A lone tryptophan, carried on a loop, was the most distinctive residue of the binding site on cytochrome c4 from Methylococcaceae. Around it, polar loop residues and helical stretches of small nonpolar, polar and positively charged side chains faced an 88-residue minibinder. All structures and binding effects described here were computed rather than measured, and experiments might show otherwise.

Target sequence: MHLLRQAFTFSLLLTCFLAVQGSANELSAVEKKAATCFVCHGDKGKSSDPQWPSLAAQQSVYIVNQLNAFKSGNRINPVMQAQTGNLTAEDINNYGAYFAVQQAAKAGGDPALVQQGKSKATVCLGCHGSSGEGNGEFPRLAGQHPVYLAQQLTNFKNGARKNGAMQAISGNLSEEDIKALTAYFGSL

Starting binder sequence: MTPKEKLAKKYVDELEAKLKGFGLSEEFLQQLLRIARNATKLVNDVPDVSDEDIEKLRAAFRALGEEKGHPEAGEALADLLADYRAAN

Predicted complex (target, then binder):
Amino acid sequence: MHLLRQAFTFSLLLTCFLAVQGSANELSAVEKKAATCFVCHGDKGKSSDPQWPSLAAQQSVYIVNQLNAFKSGNRINPVMQAQTGNLTAEDINNYGAYFAVQQAAKAGGDPALVQQGKSKATVCLGCHGSSGEGNGEFPRLAGQHPVYLAQQLTNFKNGARKNGAMQAISGNLSEEDIKALTAYFGSL
Amino acid sequence: MTPKEKLAKKYVDELEAKLKGFGLSEEFLQQLLRIARNATKLVNDVPDVSDEDIEKLRAAFRALGEEKGHPEAGEALADLLADYRAAN
Repeated sequence: MHLLRQAFTFSLLLTCFLAVQGSANELSAVEKKAATCFVCHGDKGKSSDPQWPSLAAQQSVYIVNQLNAFKSGNRINPVMQAQTGNLTAEDINNYGAYFAVQQAAKAGGDPALVQQGKSKATVCLGCHGSSGEGNGEFPRLAGQHPVYLAQQLTNFKNGARKNGAMQAISGNLSEEDIKALTAYFGSL
Repeated sequence: MTPKEKLAKKYVDELEAKLKGFGLSEEFLQQLLRIARNATKLVNDVPDVSDEDIEKLRAAFRALGEEKGHPEAGEALADLLADYRAAN
């Protein structure tokens, strides 16, 4: 009786474990295609490179809009244009949906600047969500690399990246403001 | 460590030795090595990755090298991906 119960319990746990392992060993068709993005943007879009954005937990609409913008040349980046030139609308939509459901990255930020950035962030949160999580066309800023965010704010300010609302917001930011804001968002 | 992981390490180590001859910043060197490890992982994890996707990645690596003022480093990374793909 006791040995049969132990053997039954062990067999049940093993079959459950194997079923879970079997599911974990296969990538979806979408994930297999998205895996080329991981080469630069990190596994499941969690970037370990401060200059390249995490895509994990990013708003699907924002990803779709940016991939289309790289493809059309409305957003300039030769590396990303090399990746997007022959993507179909279906590919672009699938990538947006895939990355949106991944676990958010947390890059962190310089602790010396986080509180200063928080005090300046109120205008940003009106569009980017109260926790910086984003909403639709307004990207997640929470957990993103401060170096990447600072480069984007600079590019909006100088017109290298075009967006009327972000150019208006970034036009009044000092370099100190940018460092503080990006540290705050990276810390979220 | 699996046989494919050992092979990937060999290719990445050989790339590192080559890149150190190009006078790269330490930051850029480390960026290229992260990409190389991720590229070999892609080939290992997705053995049916298309030739088109491999060529797009190689084009991106060349564009990165041009952007950083080191086209030779971008080419070396693009060659690593092609050579590793061919070995698998």

The binder met the target through its second and third helices and the loop between them. Each variant carried one swap in the parent sequence, meaning the best design up to that point.

## Variant 1: V46F

With V46F in place, predicted binding was about the same as for the parent sequence. The binder's loop valine had rested against target K32, whereas the phenylalanine could not be placed reliably, leaving its contacts unknown. Valine was retained.

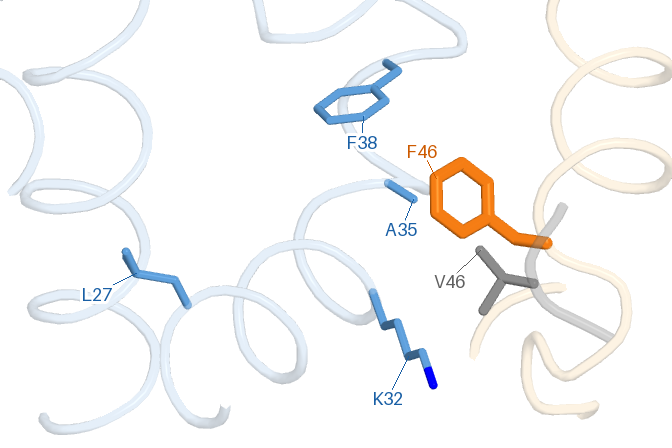
The V46F swap, with the old side chain in gray, the new one in orange and target L27, K32, A35 and F38 in blue. Each close-up shows one of several predicted models, with close polar atoms joined by dashes; the discussion ignores those that don't recur across predictions.

## Variant 2: D53L

D53L made little difference to predicted binding. The aspartate, on the binder's third helix, lay against target T36. Leucine could in principle suit the threonine's methyl group, but its modelled position was uncertain, and the swap was not adopted.

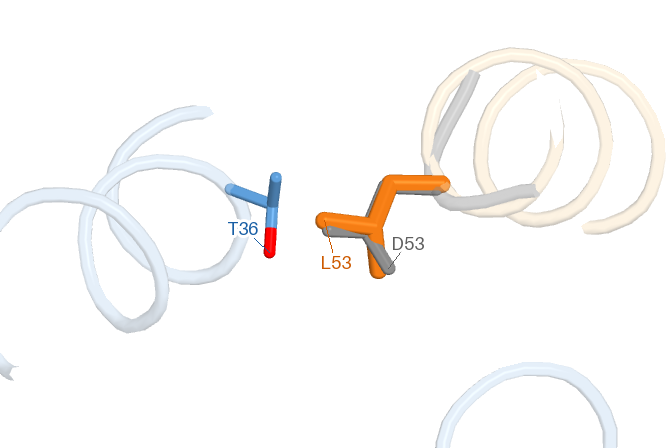
The D53L swap beside target T36.

## Variant 3: K56S

With K56S in place, the target was predicted to be engaged better than by the parent sequence. This third-helix lysine had hydrogen-bonded to target Q83 through its backbone. Serine only grazed target A82, Q83 and N86, and binder A60 lost its packing against Q83. The contacts therefore did not explain the gain, although shedding a long, charged side chain may have eased the fit. K56S was carried forward.

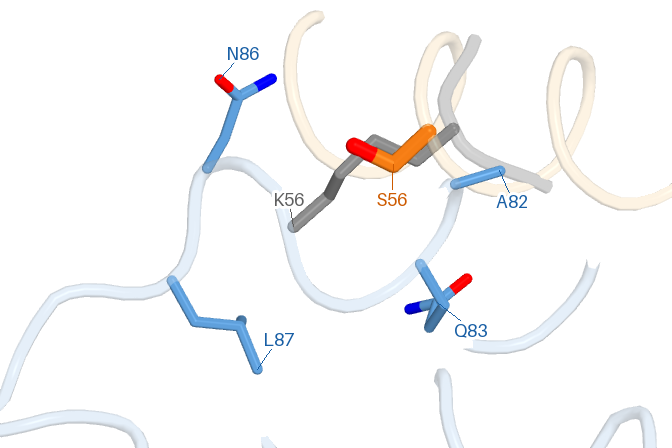
The K56S swap with target A82, Q83, N86 and L87.

## Variant 4: E5K

With E5K, the binder plausibly bound as well as before, according to the prediction. Neither residue at this first-helix position kept a steady contact with the target, which probably explained why reversing the charge mattered so little. The parent sequence stood.

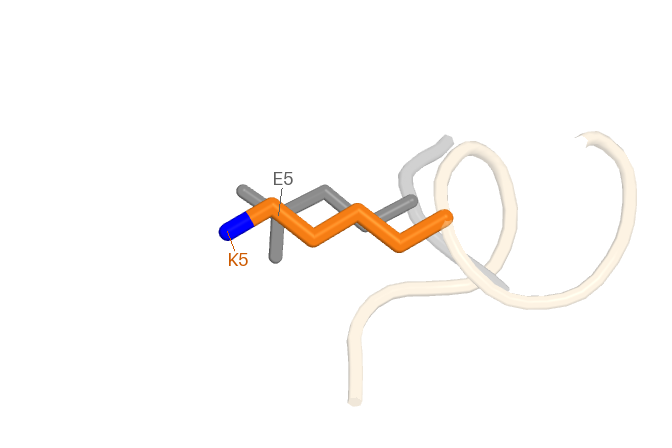
The E5K swap, with no target residue near enough to be drawn.

## Variant 5: E52R

E52R left the modelled interaction undisturbed. Glutamate and arginine both leaned on target N86 from the third helix, suggesting that this contact with a neutral amide was indifferent to the sign of the charge. Glutamate was kept.

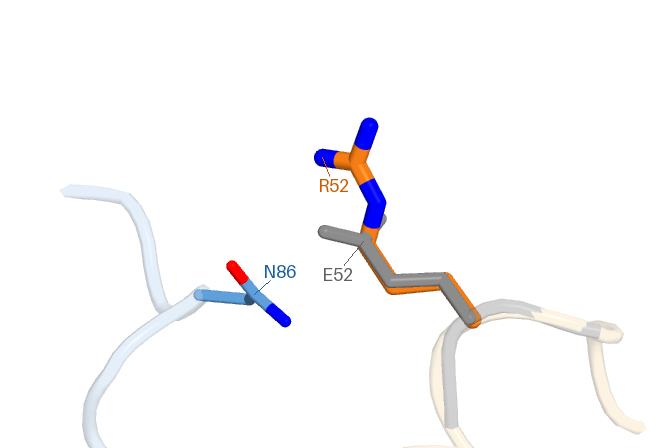
The E52R swap beside target N86.

## Variant 6: A60M

With A60M in place, predicted binding was weaker than for the parent sequence. The third-helix alanine had lightly touched target V79, A82 and Q83, and no dependable arrangement emerged for methionine. The longer side chain may have needed more room than the facing helices allowed, and it was rejected.

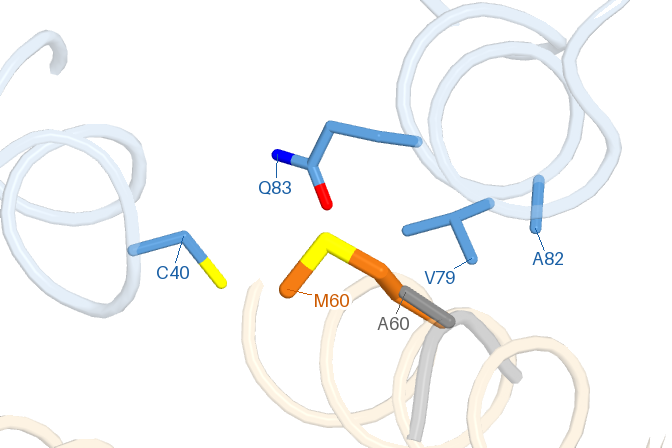
The A60M swap with target C40, V79, A82 and Q83.

## Variant 7: D53E

D53E made computed binding essentially no different. In the current parent sequence, the aspartate formed a salt bridge with target K33 and packed against T36. Glutamate kept only the packing, which suggested that the salt bridge contributed little. Aspartate remained.

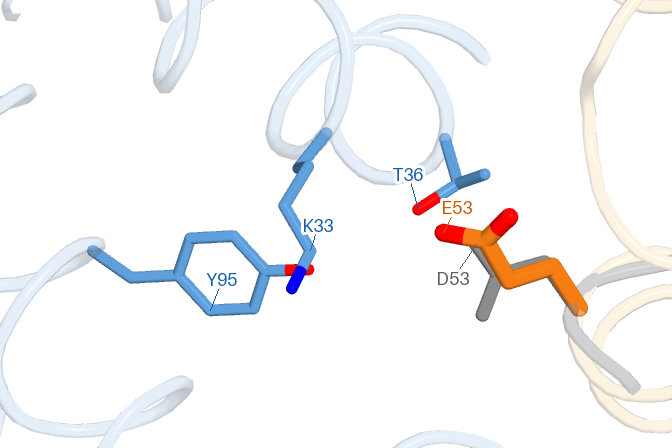
The D53E swap with target K33, T36 and Y95.

## Variant 8: A39V

With A39V in place, the target was expected to be engaged less well than by the parent sequence. Binder A39, on the second helix, just brushed target V39, and its replacement had no well-defined placement. Valine branches close to the backbone and favors helices less than alanine does, so crowding or a less stable helix could have been responsible. The swap was discarded.

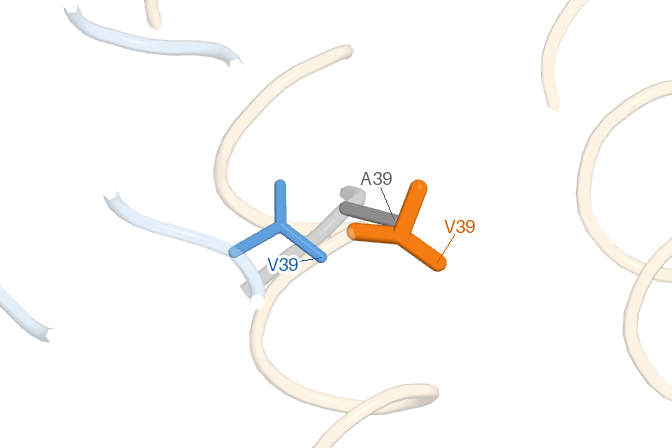
The binder's A39V swap beside target V39.

## Variant 9: A59S

With A59S, the prediction suggested much the same binding. Both residues made only glancing contact with target A82 from the third helix, so the added hydroxyl apparently found no useful partner. Alanine stayed.

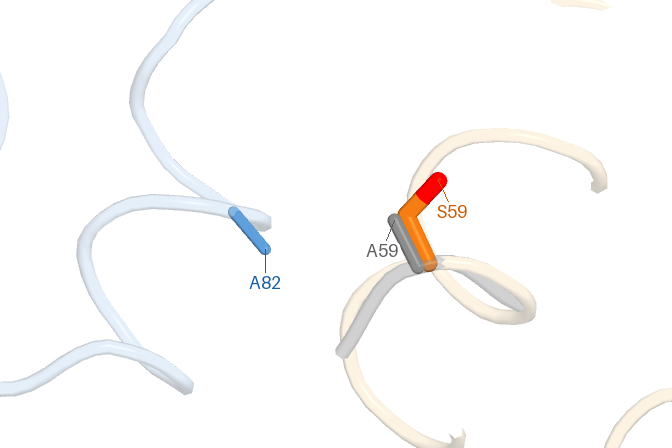
The A59S swap beside target A82.

## Variant 10: L57F

L57F undermined the predicted interaction. This third-helix leucine had packed against target T36 and V39, whose methyl groups suit an aliphatic neighbor. Phenylalanine could not be positioned with confidence, and its larger, rigid ring may have fitted that surface poorly. Leucine was retained.

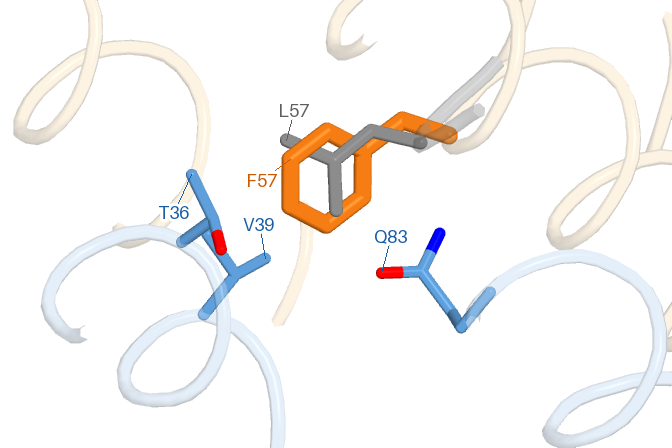
The L57F swap with target T36, V39 and Q83.

## Variant 11: V46F

With V46F in place, now alongside K56S, computed binding was about the same as for the parent sequence. The ring kept valine's contact with target K32 and also reached A35. Elsewhere, binder R34 gained packing against target D49, and binder S56 gained hydrogen bonds to target Q83 and the backbone of A82. These additions brought no clear predicted benefit, and the swap was set aside.

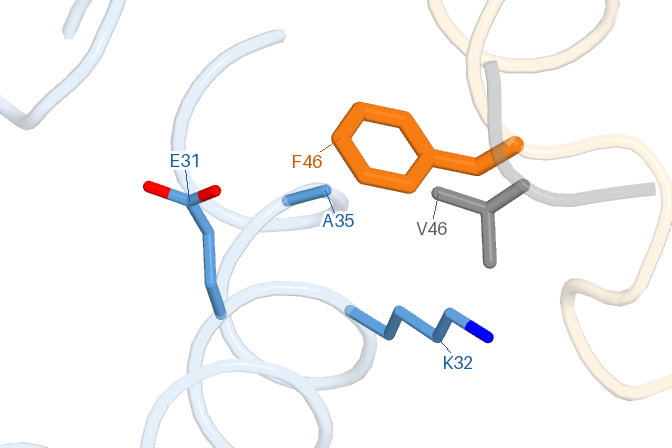
The V46F swap with target E31, K32 and A35.

## Variant 12: A39D

A39D made predicted binding much weaker. Alanine had made light contact with target V39, while the position of the aspartate was unresolved. A carboxylate is costly to remove from water, so placing one beside a nonpolar residue may have added a penalty to the crowding suspected with valine. Alanine was kept.

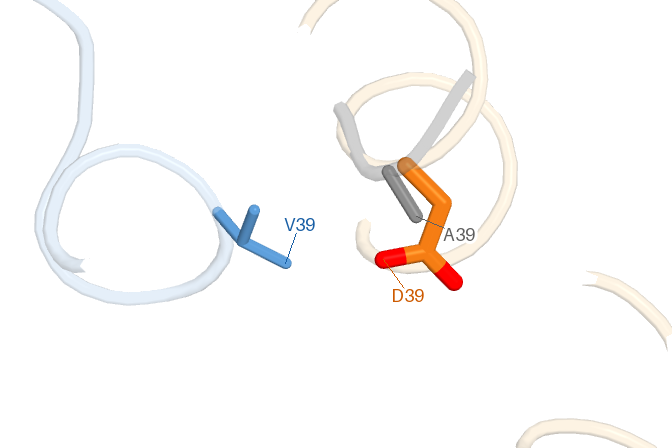
The binder's A39D swap beside target V39.

## Variant 13: E67M

With E67M in place, the modelled binder engaged the target better than the parent sequence did. The third-helix glutamate had scarcely reached target V79, whereas methionine settled against P78. A flexible, nonpolar side chain probably suited the proline ring better than a charged one. E67M joined K56S in the parent sequence.

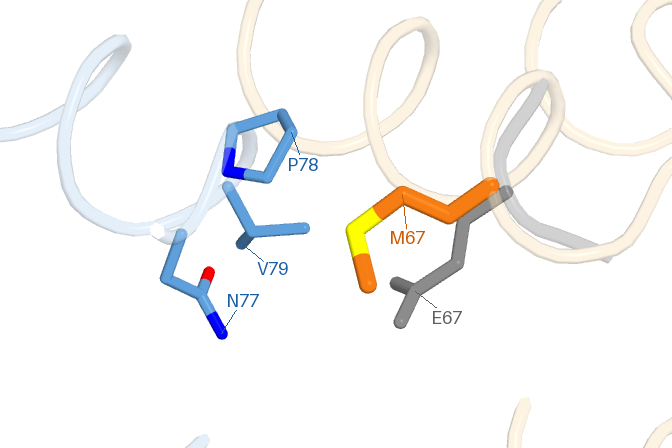
The E67M swap with target N77, P78 and V79.

## Variant 14: A60S

With A60S, the binder plausibly bound better, as judged by the prediction. In this parent sequence, alanine lay against target Q83. Serine hydrogen-bonded to that glutamine and packed against target V79. It seemed small enough to fit where methionine had been unfavorable, while giving Q83 a polar partner. A60S was carried forward.

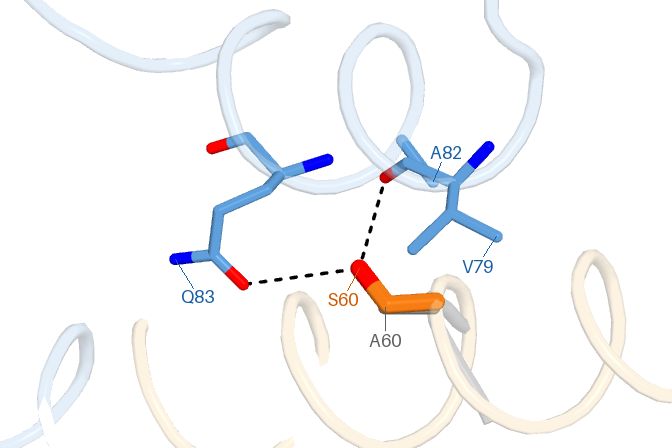
The A60S swap with target V79, A82 and Q83.

## Variant 15: D53L

D53L, now made alongside K56S, E67M and A60S, reinforced the predicted interaction. Leucine gave up the salt bridge to target K33 and packed against both K33 and T36, while binder E52 lost its contact with target N86. The hydrocarbon stem of lysine and the methyl of threonine probably offered a shared nonpolar surface. Because the same swap had been neutral in the starting design, its benefit appeared to depend on the intervening changes, though none could be singled out. D53L was adopted.

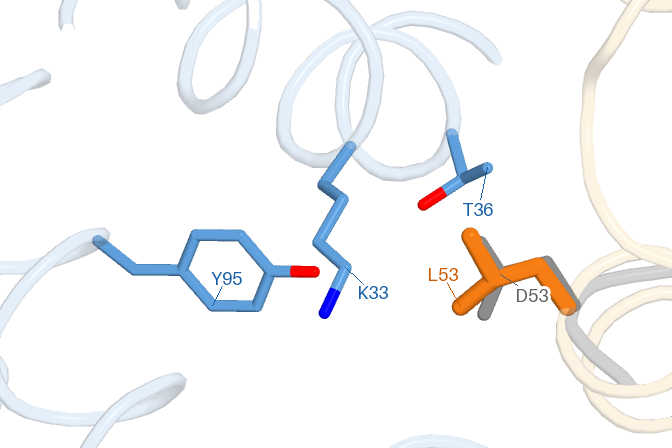
The D53L swap with target K33, T36 and Y95.

## Variant 16: S60A

With S60A in place, predicted binding was far weaker than for the parent sequence. Serine had both hydrogen-bonded to and packed against target Q83, whereas the restored alanine merely skimmed V79, A82 and Q83. Since the reversion removed only a hydroxyl, it supported the inference that this group mattered to the interface. Serine was retained.

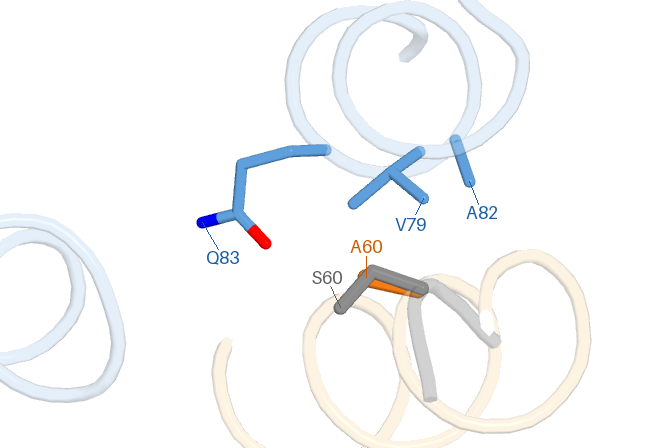
The S60A swap with target V79, A82 and Q83.

## The final design and the target's preferences

The best design was variant 15, which combined D53L, K56S, S60 in place of A60, and E67M, all on the third helix. It was predicted to bind far better than the starting design, and its interface was modelled with confidence.

Final binder sequence: MTPKEKLAKKYVDELEAKLKGFGLSEEFLQQLLRIARNATKLVNDVPDVSDELIESLRASFRALGEMKGHPEAGEALADLLADYRAAN

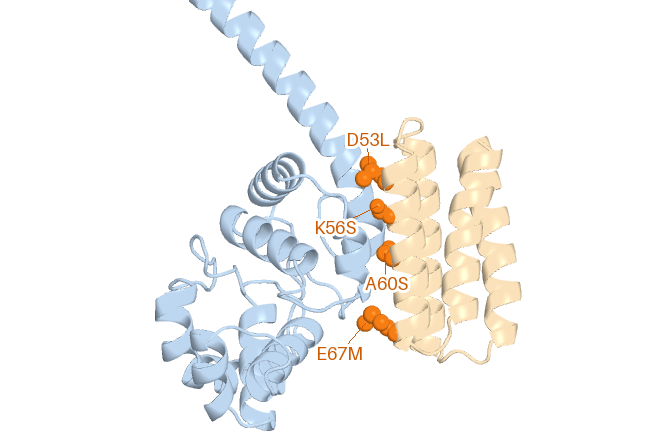
The final complex, with the target in pale blue, the binder in pale orange and the side chains that differ from the start as orange spheres.

The predictions favored a nonpolar center fitted around target T36 and V39. Binder L42 and L57 covered both residues, F61 met V39, and N38 hydrogen-bonded to its backbone. Target W52 was contacted by binder Q31, I35 and L64. Polar contacts completed the interface, joining binder E27 and K68 to target Q51, binder Q31 and R34 to target D49, and binder D48 to target K32. Of these binder positions only 57 was varied, so the importance of the others rested on modelled contacts alone.

Along the binder's third helix, the predictions favored methionine at 67 against target P78 and, with the other swaps present, leucine at 53 against target K33 and T36. Opposite target Q83 they favored small polar residues, with serine at 56 and a hydrogen-bonding serine at 60. They disfavored methionine or a return to alanine at binder position 60, phenylalanine at 57, and valine or especially aspartate in place of alanine at 39. The swaps tried at 5, 46, 52 and 59 made little difference. Overall, predicted binding was best served by flexible nonpolar side chains on the target's nonpolar patches and a small hydroxyl-bearing residue beside its Q83, with no added bulk or charge where the two proteins appeared to fit closely.